Student: The target is a histidine kinase from Peribacillus deserti.

Target sequence: MNNKLFIIISIFLVLTGGCTDKTVIHKRDTDYSSVEPHTLSGKEKNLLQLTTIEPSELLVYNVHLIKEHKVNVKVDYYKNKELKQTFINMTSSLKKGDSLISAGFDNLPGDPQNKRIWFAAMGGAKGSTVESMDINKGTASSIISINDKKELLHDKYTVIGVYIQNSFETDLHTVTLENEHSLDTILKENENVYMISFRIKGS

Starting nanobody: QVQLQESGGGLVQPGGSLRLSCAASGDIFGIKIMGWYRQSPGKQRELVATILKFFGEGHVYSVKGRFTISRENAKNAWYLQMNSLKPEDTGVYYCHAVSRGNAVSWGQGTQVTVSS

Predicted structure:
């Protein structure tokens, strides 16, 4: 009686999971490289405030690599669908396993053109650049980040975050970062779009 | 409060070099951004170079490899090395600092004149 019940339960778990443990094992970290958002804890935020590290925006991601690779992070500025400037284009090596990467910006208070400094950091490498052109930023903004783990493909950029800024809040058009169609929608429907992309470089 | 003092401006012939210095005093521990702006006659003040304290090397803007920003933490100072100077570089050069809480400090300015 009890043995048959345990067998039935085990079979249902296997069937409902689609080779339950093996299907879960197919998604293990040893099978593919990935990127996912890292939400700062209250303690991590407090530590940053105890320093002079006060960026206006900070996005943090966990990158999992199945082997050591050269990787690239890029921040591209689009105005009205046209690429105007690449603010960050940084290459570094990341070891096998988990690494944190970050990107964001800080304002330059007192700058007559309200320029921002864009930055990124990964694997001990750090870089920053200032907006090289006058940008009419408007007053309405939003940040869109990936909301789950994404598989990283070699030599293909994955958009991990998007910052948008428009003249009016009613003009903000956001969608989830799911696919190429979502990115095209964001580009078509927003005045200023800043794309943060990540790539594993070949071989 | 942070106080900034520029030095090193002057008159120089085209192709010459100058080194500007910015010395900081007061609440210097809280400085997170260090930089240089310039203002040509009849124009708005423009960014020349800046350093984010924790995010890498200095960034030089609009002068295409002729200028270099550097810092000397032991002296609470940063510098603008200006090489291959051109008449278009003429203007008043201001050092700039941003402190914790986004407080802004400016120096008084130092004149740079590039002329035959």

Tutor: All structures and binding effects here, however plausible, are predictions rather than measurements.

Student: What does the first trial show, with p.Phe55Tyr and p.Gly56Asp in the nanobody's CDR2, numbered sequentially?

Tutor: The modelled interaction is essentially unchanged. Tyr55 keeps phenylalanine's packing against target Phe119 and adds target Lys126 and Ser128, while Asp56, like glycine, finds no steady partner. The starting design remains the template for the next mutation.

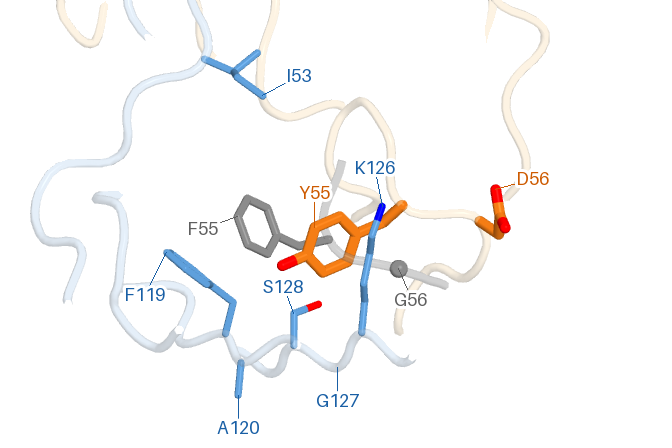
Positions of p.Phe55Tyr and p.Gly56Asp near target Phe119, Lys126 and Ser128, with old side chains gray, new ones orange and target residues blue. These views use one predicted model apiece and draw its polar contacts as dashes; the text counts only contacts that most of the models share.

Student: What about p.Thr50Arg, also in CDR2?

Tutor: It is predicted to destabilize the complex greatly and is dropped. Thr50 rests against target Ile117, whereas the arginine variant has no reliable pose. A long, charged side chain probably fits this hydrophobic spot poorly.

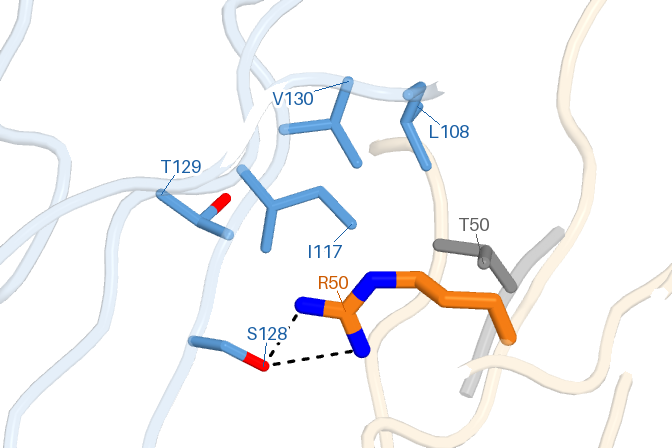
Close-up of p.Thr50Arg with target Leu108, Ile117 and Val130.

Student: And p.Ile28Val in CDR1?

Tutor: Predicted stability hardly moves, so the template stays. Neither residue touches the target consistently, which may be why losing a methyl group matters little.

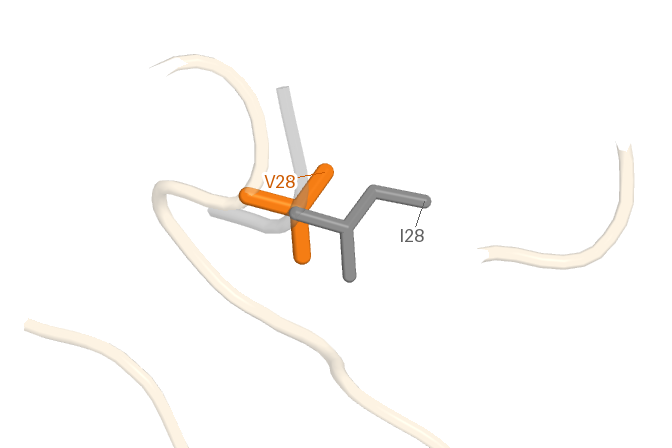
The p.Ile28Val site, with no target residue near enough to draw.

Student: Next door, what does p.Phe29Ile do?

Tutor: It makes no real difference to the modelled interaction and is not kept. Both side chains only graze target Thr52, so the ring seems dispensable.

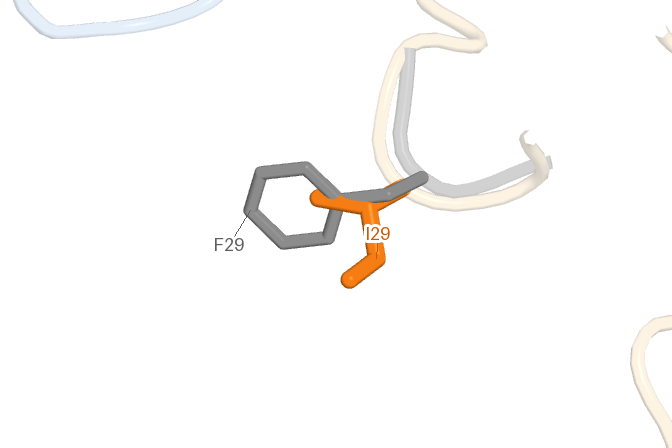
The p.Phe29Ile site, with no target residue close enough to show.

Student: How does p.Gly101Ala fare in CDR3?

Tutor: The complex is predicted to be about as stable, and we keep Gly101. Its backbone hydrogen bond to target Glu54 disappears with alanine, suggesting that this bond alone contributes little.

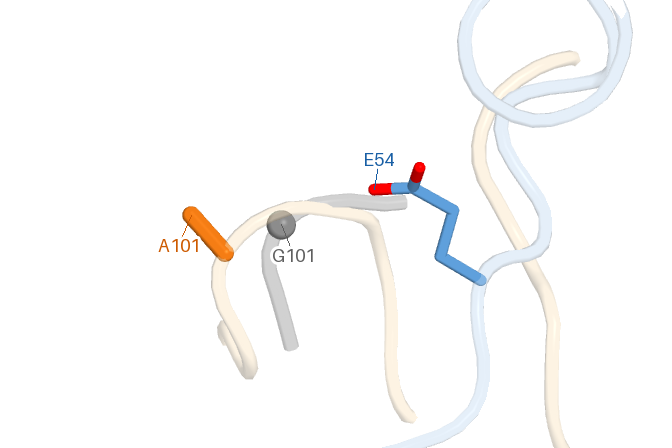
Close-up of p.Gly101Ala with target Glu54.

Student: And its neighbour, with p.Arg100Val?

Tutor: The modelled interaction holds level, leaving the template unchanged. Arg100 only brushes target Thr52 and Glu54, and valine packs against both. Closer contact there brings no evident advantage.

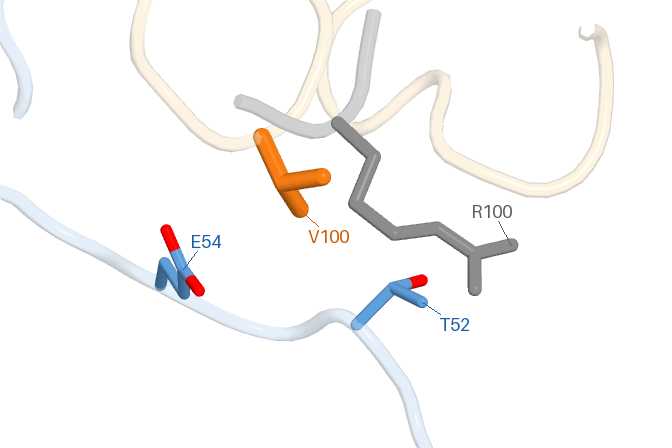
Close-up of p.Arg100Val with target Thr52 and Glu54.

Student: Suppose p.Gly30Asn in CDR1 is combined with p.Phe55Tyr?

Tutor: The modelled interaction gets stronger, and this becomes the template. Tyr55 retains the contact with target Phe119, adds target Ser128 and hydrogen-bonds to target Asp106, which phenylalanine's ring cannot do. Asn30, like glycine, scarcely reaches target Thr52. Elsewhere, binder Arg100 gains a hydrogen bond to the backbone of target Thr51. This trial cannot apportion credit between the mutations.

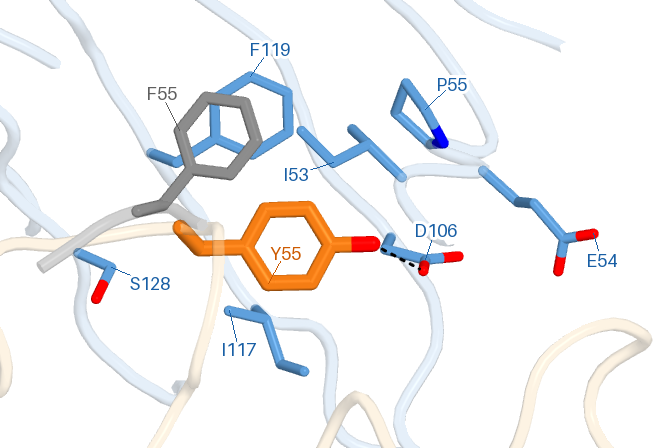
Close-up of p.Phe55Tyr with target Asp106, Phe119 and Ser128.

Student: What happens with p.Gly58Ser in CDR2?

Tutor: Predicted stability stays about the same, so it is not adopted. Serine packs against target Thr129 where glycine has no steady contact, but binder Arg100 loses its salt bridge to target Glu54. The gains and losses may cancel.

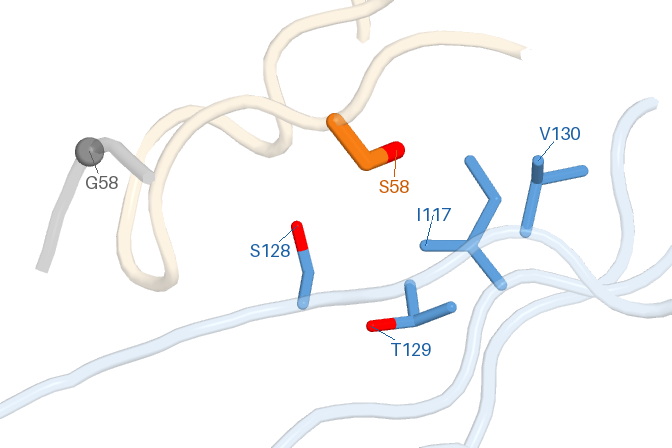
Close-up of p.Gly58Ser with target Ser128, Thr129 and Val130, the old binder overlaid on the new pose.

Student: What if p.Tyr55Phe restores the original ring?

Tutor: The modelled interaction is much the same, and Tyr55 stays. Phenylalanine still packs against target Phe119 but loses the Ser128 contact and the Asp106 hydrogen bond. The hydroxyl therefore seems inessential, and that bond is a doubtful explanation for the earlier gain.

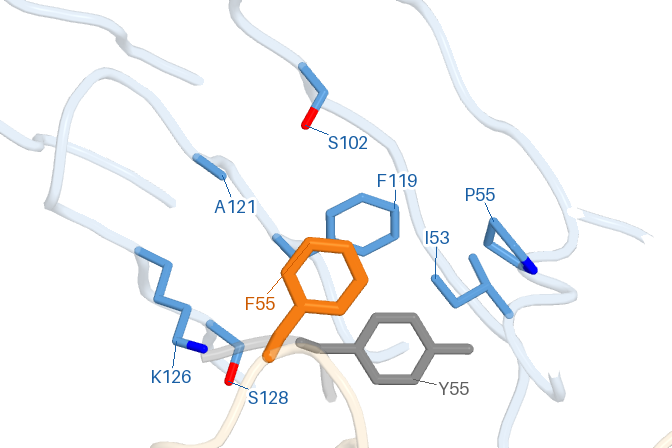
Close-up of p.Tyr55Phe with target Phe119 and Ser128.

Student: How about p.Phe54Gly, beside it in CDR2?

Tutor: This is predicted to stabilize the complex and joins the template. Phe54 lies against target Thr52 and Ile53, while glycine merely skims target Lys126. However, binder Thr50 and Leu52 regain packing against target Ile117 and Phe119, respectively, and binder Lys32 recovers a hydrogen bond to the backbone of target Glu54. Less bulk and a more flexible backbone may help the loop settle.

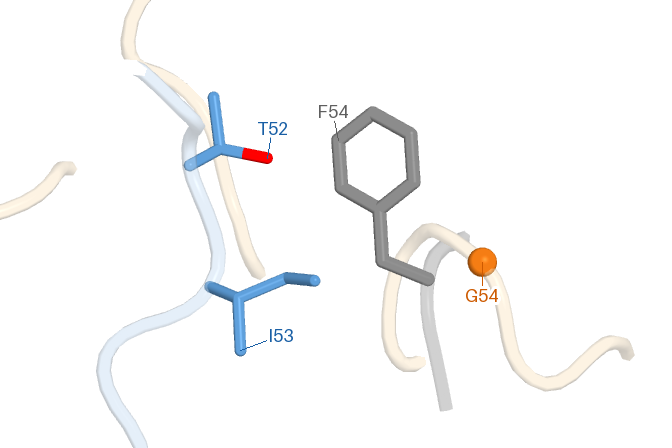
Close-up of p.Phe54Gly with target Thr52 and Ile53.

Student: What comes of p.Arg100Gly together with p.Asn102Ser in CDR3?

Tutor: The modelled interaction gets far weaker, and both are discarded. In this template, Arg100 hydrogen-bonds to the backbone of target Thr51 and Ile53 and packs against Thr51, Thr52 and Glu54, while binder Asn102 rests on target Pro109. Their replacements make only glancing contact, the pose shifts, and binder Lys32 loses its salt bridge to target Glu54. Shrinking both probably removes support from the loop, though neither can be blamed alone.

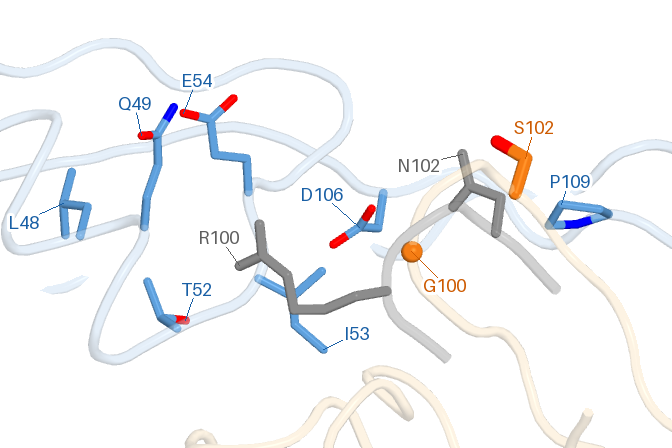
Close-up of p.Arg100Gly and p.Asn102Ser with target Thr52, Ile53, Glu54 and Pro109.

Student: And p.Gly58Ser on the current template?

Tutor: Here the modelled interaction strengthens, and serine is carried forward. Gly58 hardly touches target Ser128 and Val130, whereas Ser58 packs against target Thr129 and Val130 and hydrogen-bonds to the Val130 backbone. Binder Tyr61 also gains hydrogen bonds with target Gln85 and Ser132. This mutation was neutral alongside binder Phe54, so Gly54 may let the loop place serine more usefully.

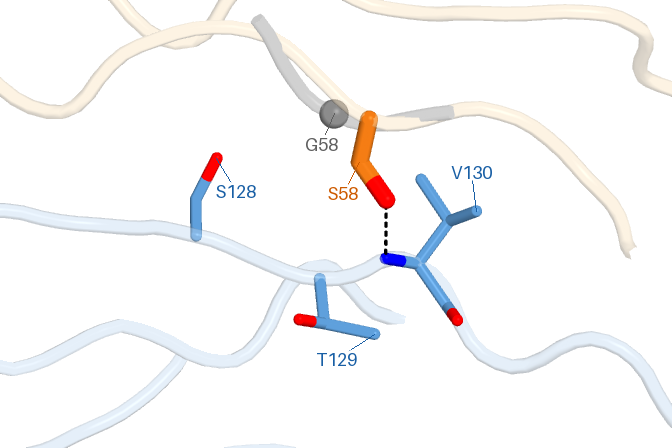
Close-up of p.Gly58Ser with target Ser128, Thr129 and Val130.

Student: What does p.Ser58Asp do there?

Tutor: A large destabilization is predicted, so Ser58 stays. Aspartate loses serine's contacts with target Thr129 and Val130 and only brushes target Lys126. Binder Ile33 and Thr50 also lose packing against target Ile117 and Leu108, respectively. A carboxylate is probably hard to accommodate beside this strand, since it is costly to strip of water and cannot donate a hydrogen bond.

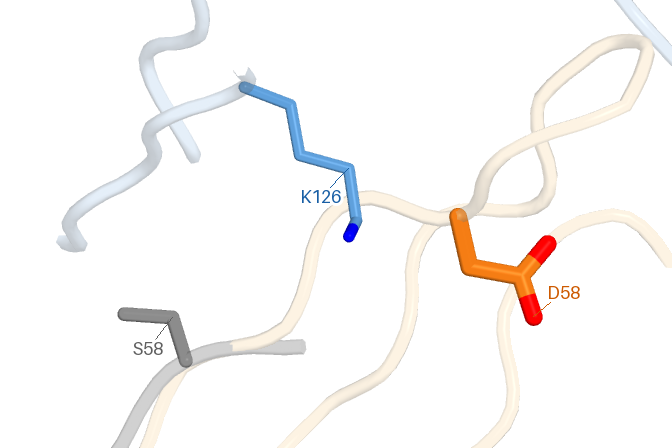
Close-up of p.Ser58Asp with target Lys126, the old binder overlaid on the new pose.

Student: And p.Thr50Asp?

Tutor: The modelled interaction weakens sharply, and the template stands. Thr50 now nestles against target Leu108, Ile117 and Val130, but aspartate yields no trustworthy pose. Together with the arginine result, this suggests the hydrophobic patch resists either charge.

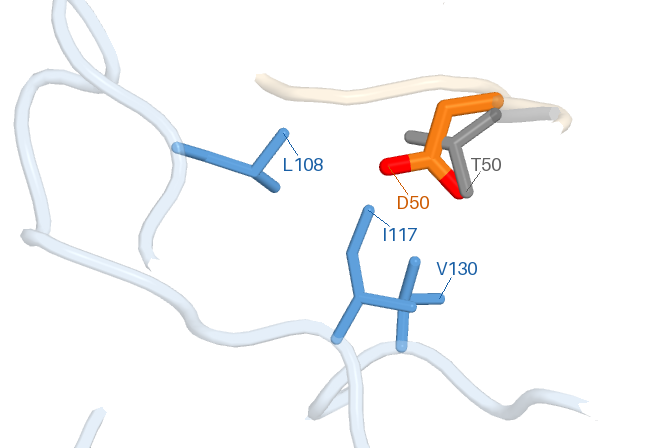
Close-up of p.Thr50Asp with target Leu108, Ile117 and Val130, the variant overlaid on the earlier pose.

Student: What about p.Ile33Arg in CDR1?

Tutor: It is predicted to destabilize the complex severely and is rejected. Ile33 packs against target Asp106, Leu108 and Ile117, while the arginine variant cannot be placed with confidence. Although Asp106 offers an opposite charge, losing compact hydrophobic packing probably matters more.

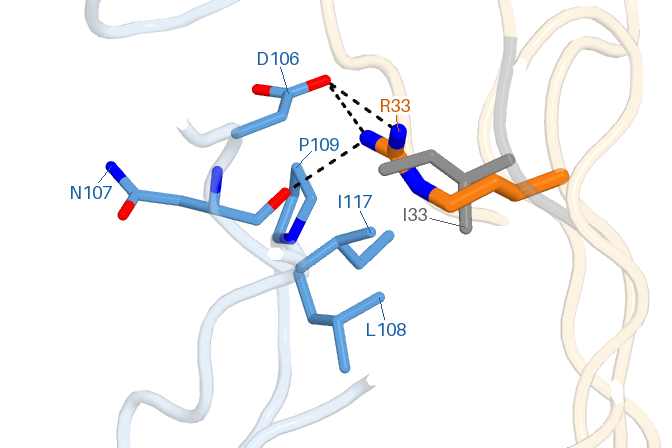
Close-up of p.Ile33Arg with target Asp106, Leu108 and Ile117.

Student: Which design comes out best overall?

Tutor: The one carrying p.Gly30Asn, p.Phe54Gly, p.Phe55Tyr and p.Gly58Ser. Its modelled interaction is far stronger than the starting design's, and its interface is predicted with confidence.

Final nanobody: QVQLQESGGGLVQPGGSLRLSCAASGDIFNIKIMGWYRQSPGKQRELVATILKGYGESHVYSVKGRFTISRENAKNAWYLQMNSLKPEDTGVYYCHAVSRGNAVSWGQGTQVTVSS

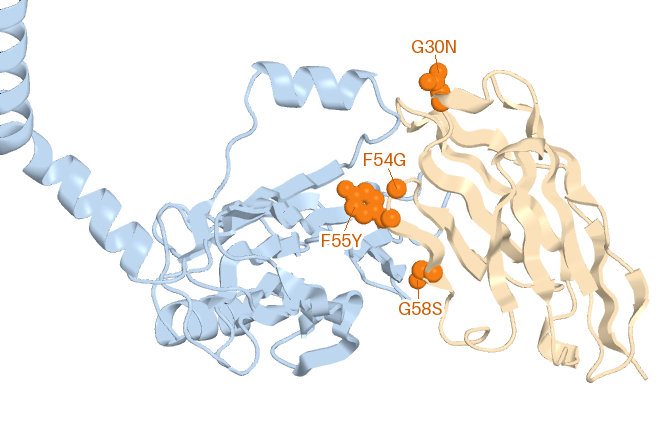
The whole final complex, with the target pale blue, the binder pale orange and side chains differing from the start as orange spheres.

Student: So what does this target want from a binder?

Tutor: The predictions favor compact, uncharged side chains at binder positions 33 and 50, with Ile33, Leu47, Thr50 and Leu52 covering the hydrophobic patch of target Leu108, Ile117, Phe119 and Val130. In CDR2, they favor glycine at 54, either aromatic ring at 55 against target Phe119, and, alongside Gly54, a small polar serine at 58 bonding to the backbone of target Val130.

Around that core, binder Lys32 forms salt bridges with target Glu54 and Asp106, and binder Tyr37 and Tyr61 hydrogen-bond to target Asp111 and Gln85, respectively, though none of the three is varied. CDR3 covers target Pro109 and reaches Thr52 and Glu54. Binder positions 28, 29 and 101 tolerate the modest changes tried. The predictions argue against arginine at 33, either charge at 50, aspartate at 58, and shrinking Arg100 and Asn102 together.